Mutating a nanobody against a DUF4177 domain protein

The target was a DUF4177 domain-containing protein from Fibrobacterota, possibly just one domain of it: MQKWEYLLIIAEKYGKGIFGHVLPKEASWKVHFVNGENLKNWTDVTLYNYLNKIGEQGWEVTTMTTHTIIRTGSLPVEHMYLTAKRPKP

The starting binder was a nanobody of 125 residues: QVQLVESGGGLVQTGGSLRLSCAASGRISSLFGMGWFRQAPGKEREFVSSINFVSGSTFYANSVKGRFTISRDNAKNTVYLQMNSLKAEDTAVYYCAATDSPYYDPDDPSSYDYWGQGTQVTVSS

Structure prediction before any mutation:
């Protein structure tokens, strides 16, 4: 029976700005959490580089959804939820 | 799967410098990071420094900040630890470590899957 292992990836659309303002063209997806763990220096971890790296390890992204969080008095925050799986030996 | 070979250890006087090298071989394309840990006699293994291979981010223990610098030669899959202003307290066996975990904690030795044999660094007055 084929066994599987999984990554649960949460990316956040993030860009550096002044006084909390971010220009849309400068924002990019960064990998914030993986399997519940906050990645240290996550704002340096682009989603593109991360996905290519786990692809070298044999991970396949199986789902990808986006979610915009809107709170009164705050700028919208964009999250992307991804799952990836690979065969267990 | 991944083999790590340290070099560059030795005897040095207080205030001196050493450069440690760690060469990785084997299934190295899957590595997410490498780092250095050290263990003095009678003490637990402690974090020194690490580098993340996806982001390029570097991490240092407070006791070595400003004196030690970690760097990577991507072409050779070799990580270096430049140790300056060495103190007696830096005397230890230094271990290279590597991980292929996509969510490892850079300063936790249990997050690292592969370890070298260690190289002795001795700092004398």
């Amino acid at each position: 029976m084929q066994k599987w292992e999984y990554l649960l990836i949460i990316a956040e659309k993030y860009g550096k700005g002044i006084f909390g303002h971010v220009l849309p063209k400068e924002a990019s997806w960064k990998v914030h959490f993986v399997n519940g763990e906050n990645l240290k220096n996550w704002t340096d971890v682009t989603l593109y580089n991360y996905l290519n790296k786990i692809g070298e390890q044999g991970w396949e992204v199986t789902t990808m959804t986006t979610h915009t969080i809107i709170r009164t008095g705050s700028l919208p925050v964009e999250h992307m939820y991804l799952t990836a799986k690979r065969p267990k030996p | 799967q991944v083999q790590l070979v340290e070099s560059g250890g030795g005897l040095v006087q207080t205030g001196g410098s050493l450069r440690l090298s760690c060469a990785a071989s084997g299934r190295i394309s899957s590595l997410f990071g490498m780092g250095w840990f050290r263990q003095a006699p009678g003490k637990e293994r402690e974090f020194v420094s690490s580098i993340n291979f996806v982001s390029g981010s570097t991490f240092y223990a407070n006791s070595v900040k400003g004196r030690f610098t970690i760097s990577r030669d991507n072409a050779k899959n070799t990580v270096y630890l430049q140790m300056n202003s060495l103190k007696a307290e830096d005397t230890a066996v230094y271990y290279c470590a590597a991980t292929d975990s996509p969510y490892y904690d850079p300063d936790d030795p249990s997050s690292y899957d592969y370890w070298g044999q260690g190289t002795q660094v001795t700092v004398s007055s």

The site included a helical stretch of the target bearing Tyr50, Lys53, Ile54 and Gln57, a loop from Glu37 to Asn41, and the strand residues Leu7 and Val34. Of the nanobody's three binding loops, CDR1 lay against the helix, CDR2 reached from there toward target Asp44 and Asn41, and CDR3 covered the strand residues and target Lys40. Numbering runs sequentially along each chain, without an antibody scheme.

All structures and binding effects here were computed, and none is an experimental finding. Each variant was made from, and compared with, the best design so far, called the parent sequence.

The L31F variant, in CDR1, was predicted to bind less tightly than the parent sequence. Binder Leu31 made a backbone hydrogen bond to target Lys53, and phenylalanine kept it, so the contacts did not explain the loss. Leucine stayed.

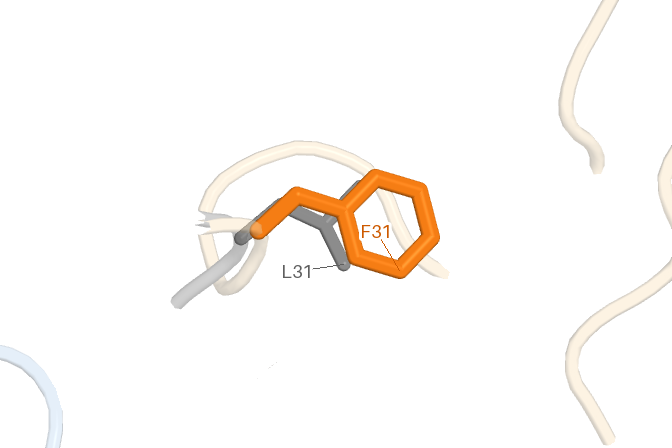
L31F, with the old side chain gray and the new one orange; target residues are blue in close-ups, but none is near enough to appear here. These views use one predicted model apiece and draw its polar contacts as dashes; the discussion ignores those that don't recur across predictions.

For the binder carrying S30W in CDR1 and P106W in CDR3, modelled association was favored over the parent sequence. Trp30 kept serine's backbone hydrogen bond to target Gln57, added a hydrogen bond to the backbone of Glu56, and rested against Gln57 and Arg86. Tryptophan's broad ring and NH donor suit such long polar neighbors. Binder Trp106 lay against target Lys40 as proline had, while binder Asp105 gained packing on that lysine and Phe59 lost it. Neither mutation was tested alone, and both were carried forward.

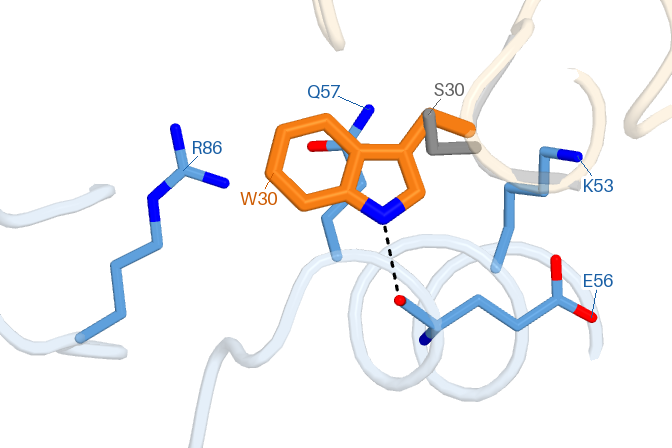
S30W with target Lys53, Glu56, Gln57 and Arg86.

When binding was computed for F32I, in CDR1, it came out far weaker. Binder Phe32 had nestled among target Tyr50, Lys53, Ile54 and Gln57, whereas the isoleucine variant could not be placed reliably. A smaller, branched side chain probably could not replace the flat ring on this helix. The mutation was dropped.

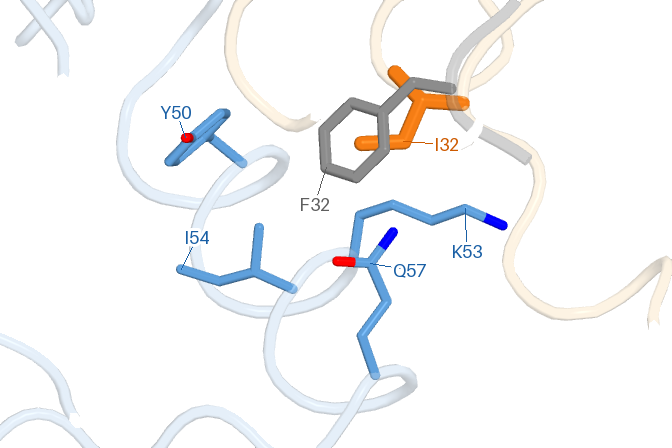
F32I with target Tyr50, Lys53, Ile54 and Gln57.

Applying Y103F to CDR3 left predicted binding about flat. Tyrosine touched target Val34 and Glu37, and phenylalanine touched both along with Asn35, suggesting that the hydroxyl contributed little. The parent sequence was retained.

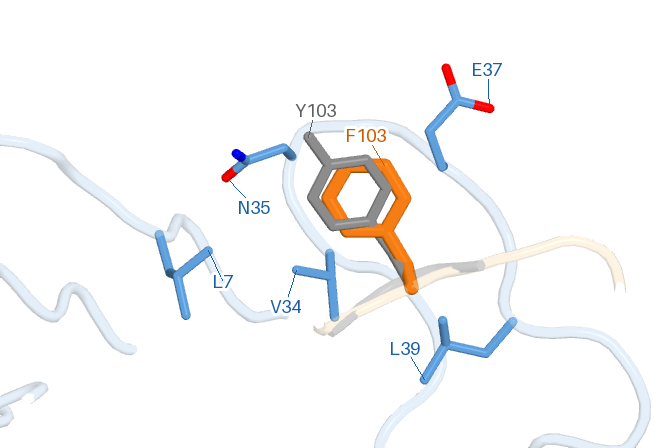
Y103F with target Leu7, Val34, Asn35, Glu37 and Leu39.

With Y103R and D113R installed in CDR3, the nanobody was predicted to be a better binder. Arg103 kept tyrosine's contacts with target Val34 and Glu37, reached Leu39, formed a salt bridge with Glu37 and hydrogen bonded to the backbone of Asn38. Arginine plausibly suited this patch because its stem can pack while its charged tip finds oxygen atoms. Binder Asp105 meanwhile lost its salt bridge to target Lys40. Position 113 had no lasting target contact before or after, though its charge reversal may still have mattered. Both mutations joined the parent sequence.

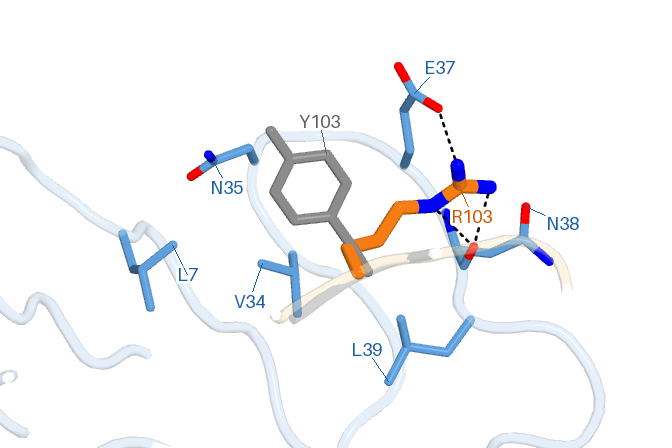
Y103R with target residues including Val34, Glu37, Asn38 and Leu39.

The variant with D100Q and D107L, both in CDR3, was predicted to bind far less tightly. Binder Asp100 had made a backbone hydrogen bond to target Gln57, and binder Asp107 a salt bridge with target Lys40. Leucine cannot pair with a charge, which offered one possible cause, but there was no trustworthy model of the new complex to inspect. Both aspartates stayed.

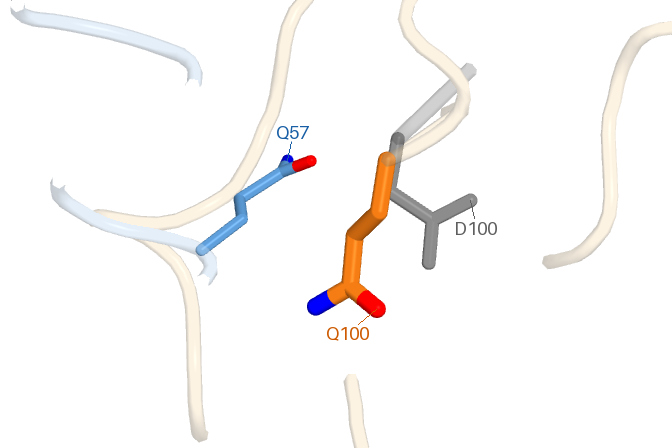
D100Q with target Gln57.

For the binder carrying W30S in CDR1 and S57K in CDR2, computed association was strongly disfavored. Ser30 held on to target Gln57 but lacked tryptophan's contacts with Glu56 and Arg86. Binder Lys57 merely leaned on target Asp44, where serine had made a hydrogen bond, a reminder that neighboring opposite charges need not form a salt bridge. Either change could have been costly, and neither was kept.

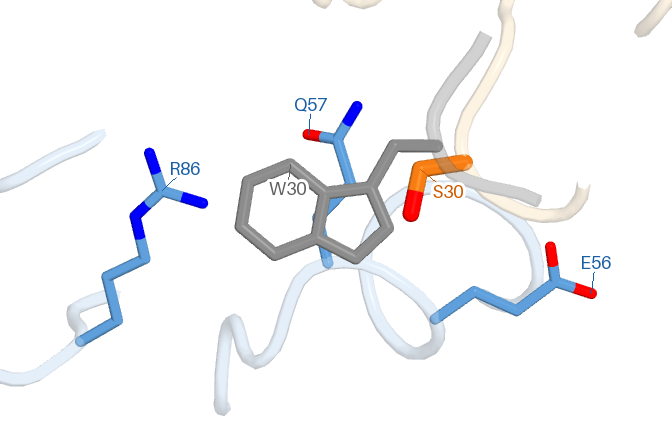
W30S with target Glu56, Gln57 and Arg86.

Binding was next modelled for D105E with D107W, in CDR3, and was much weaker than for the parent sequence. Binder Asp105 had packed against target Lys40, but Glu105 only grazed it. Trp107 gave up aspartate's salt bridge without finding another stable contact, and binder Trp106 also came away from the lysine. The loop seemed to have lost its hold on Lys40, and the pair was discarded.

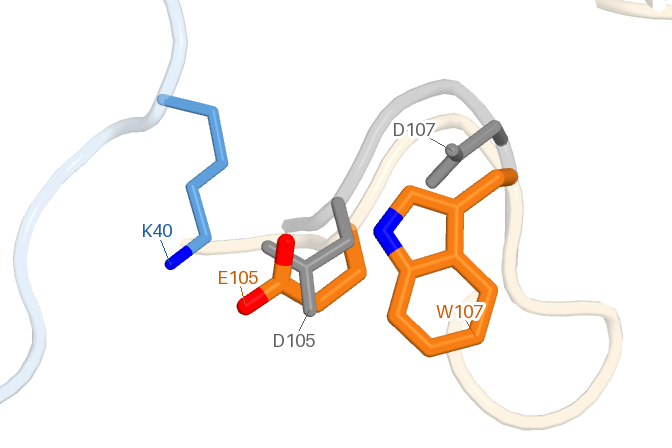
D105E and D107W with target Lys40.

When L31F was applied again, now to the updated parent sequence, predicted binding went down. The backbone hydrogen bond to target Lys53 survived, but binder Trp30 lost its bond to target Glu56. The larger ring may have disturbed the shape of CDR1, which would also fit the earlier result. Leu31 remained.

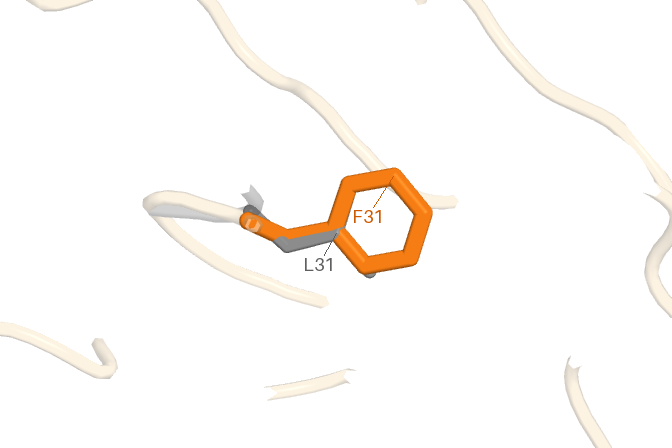
L31F, with no target residue near enough to be drawn.

With W30D in CDR1 and P102D in CDR3, the nanobody was predicted to be a roughly equivalent binder. Asp30 kept only a glancing contact with target Gln57. Binder Pro102 had touched target Leu7 and made a backbone hydrogen bond to Tyr50; its replacement sat against target Val34 and Tyr50 and hydrogen bonded to the latter. New hydrogen bonds linked binder Ser29 to target Gln57 and binder Arg103 to the backbone of target Val34. In exchange, binder Phe32 lost target Tyr50 and Ile54, and binder Asp100 lost its bond to Gln57. Gains and losses apparently balanced, and the parent sequence stood.

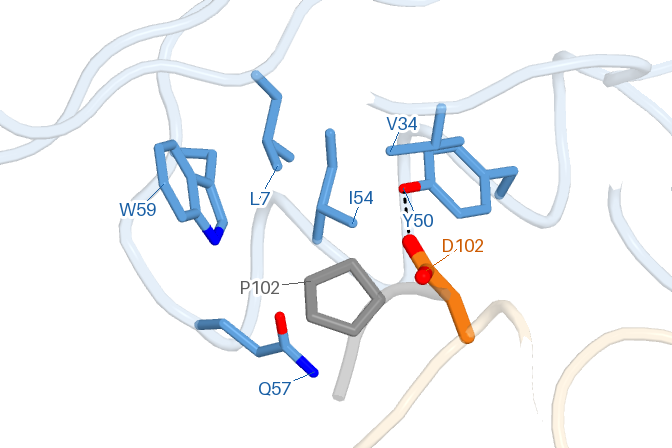
P102D with target Leu7, Val34, Tyr50, Ile54, Gln57 and Trp59.

The CDR3 variant combining P102L and R103Y was expected to bind far less tightly, and it had no reliable placement on the target. It removed the proline that met target Leu7 and Tyr50 and the arginine that engaged Glu37 and Asn38. Since tyrosine had been accommodated at 103 earlier, leucine was the likelier culprit, though it was never tested alone. Neither was adopted.

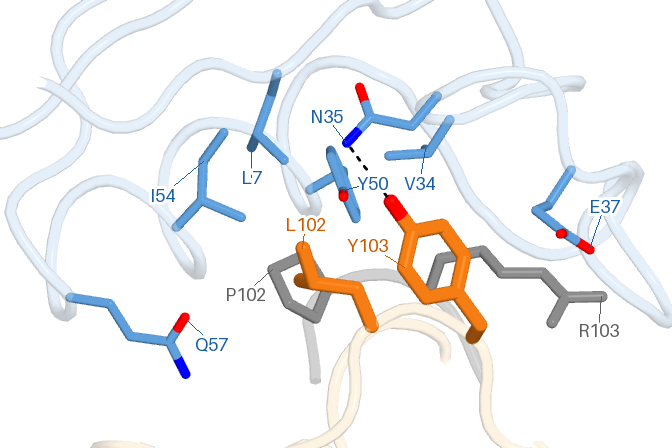
P102L and R103Y with target residues including Leu7, Val34, Glu37 and Tyr50.

For the binder carrying N52D in CDR2, predicted association was more favorable. Neither asparagine nor aspartate touched the target consistently, but nearby binder Ser55 gained a contact with target Val45. The benefit may have been indirect, through loop shape or charge. This variant became the parent sequence.

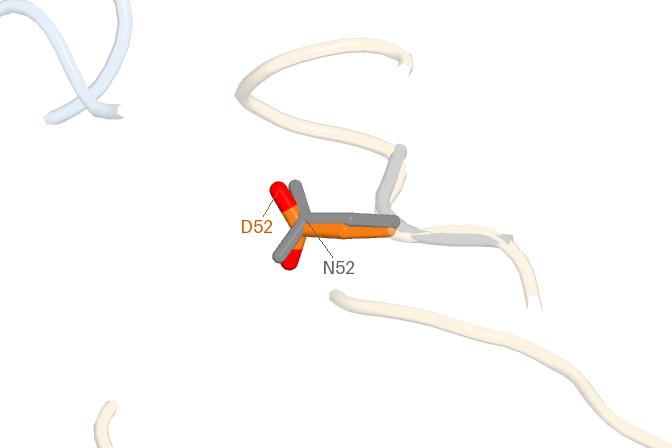
N52D, with no target residue close enough to show.

Assessed together, I28D in CDR1 and S57Q in CDR2 gave weaker computed binding. Binder Ile28 had only brushed target Lys53, and aspartate made no persistent contact. Binder Gln57 packed against and hydrogen bonded to target Asn41 and Asp44, where serine had bonded only to Asp44, but binder Ser55 lost target Val45. A better-connected residue did not guarantee a better design, and the pair was set aside.

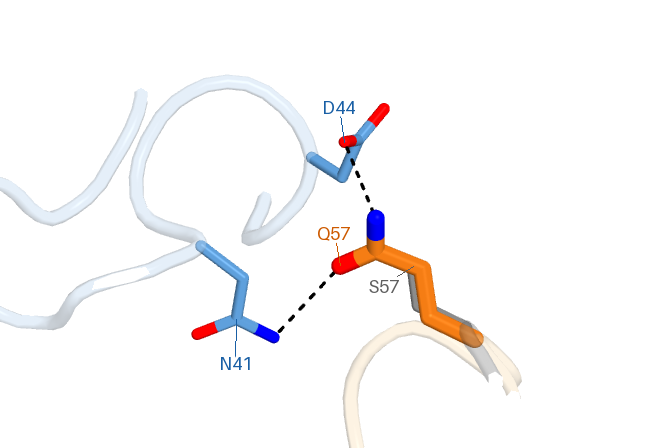
S57Q with target Asn41 and Asp44.

Applying W30S in CDR1 with S55T in CDR2 sent predicted binding sharply down. Ser30 again kept target Gln57 while losing Glu56 and Arg86. Binder Thr55 touched target Asp44 and Val45 just as serine had, but binder Val54 lost contact with target Tyr50. The parent sequence was unchanged.

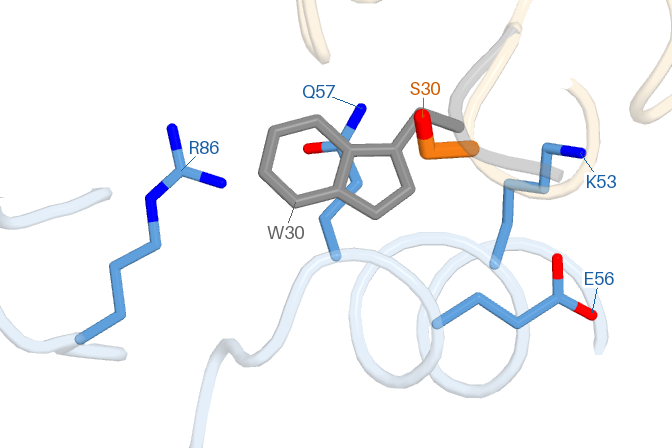
W30S with target Lys53, Glu56, Gln57 and Arg86.

With V54S in CDR2 and W106Y in CDR3, the nanobody was modelled as a much poorer binder. Val54 had fitted against target Asn49, Tyr50 and Lys53, whereas serine reached only Lys53. Binder Tyr106 still lay against target Lys40, so lost nonpolar packing at 54 was the more visible explanation, although the smaller ring at 106 could have contributed. Both mutations were dropped.

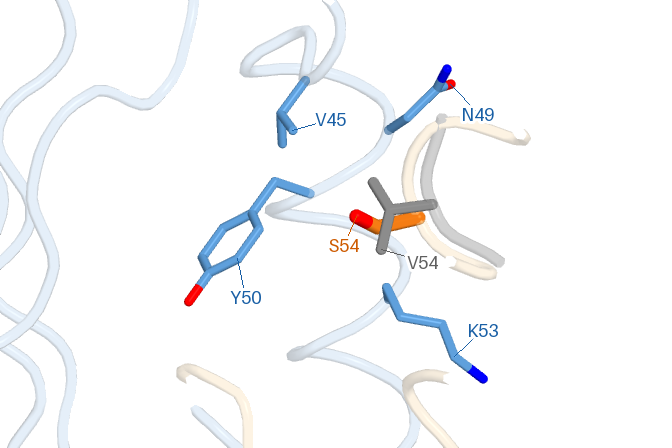
V54S with target Val45, Asn49, Tyr50 and Lys53.

The variant pairing S29Y in CDR1 with S55T in CDR2 was predicted to bind less tightly and was not kept. Tyr29 preserved the backbone hydrogen bond to target Lys53, and binder Thr55 preserved the contacts with target Asp44 and Val45. Yet binder Val54 lost target Tyr50, as in the other S55T variant, hinting that threonine's extra methyl group nudged its neighbor.

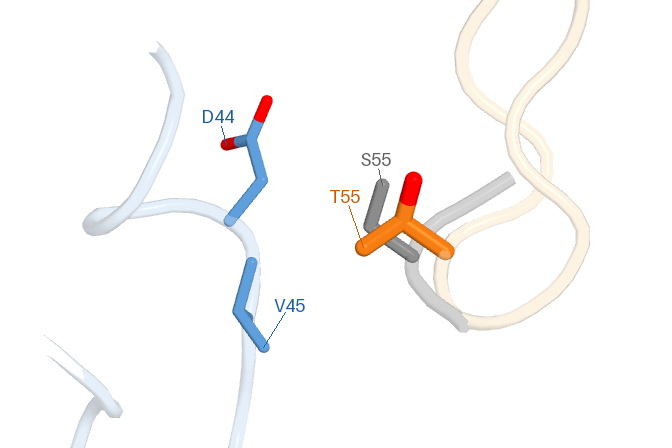
S55T with target Asp44 and Val45.

The best design overall carried S30W, N52D, Y103R, P106W and D113R. It had a confidently modelled interface and was predicted to bind far better than the starting nanobody.

Its sequence was: QVQLVESGGGLVQTGGSLRLSCAASGRISWLFGMGWFRQAPGKEREFVSSIDFVSGSTFYANSVKGRFTISRDNAKNTVYLQMNSLKAEDTAVYYCAATDSPRYDWDDPSSYRYWGQGTQVTVSS

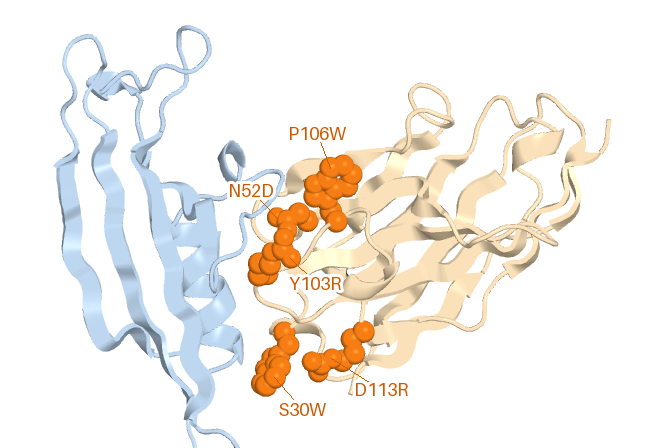
The final complex, with the target pale blue, the binder pale orange and the side chains that differ from the start as orange spheres.

Taken together, the predictions favored a binder that covered the target helix with an aromatic Phe32 and a nonpolar Val54, while binder positions 29, 30, 31 and 100 made backbone hydrogen bonds to target Lys53 or Gln57. Tryptophan at 30 extended that cover to target Glu56 and Arg86, although aspartate was tolerated there alongside P102D. In CDR3, the favored arrangement put Pro102 against target Leu7, a long, positive Arg103 beside target Glu37, and Asp105, Trp106 and a negative Asp107 around target Lys40. In the final model Arg103 retained its packing and its bond to the target backbone but not its salt bridge, so its reach may have mattered as much as its charge. In CDR2, the predictions favored aspartate at 52 and small serines at 55 and 57, next to target Asp44.

The clearest things to avoid were phenylalanine at binder position 31 and isoleucine at 32. With less certainty, because these mutations came in pairs, the predictions also argued against serine at 30 or 54, larger side chains at 55 or 57, leucine at 102, and a hydrophobic replacement for Asp107.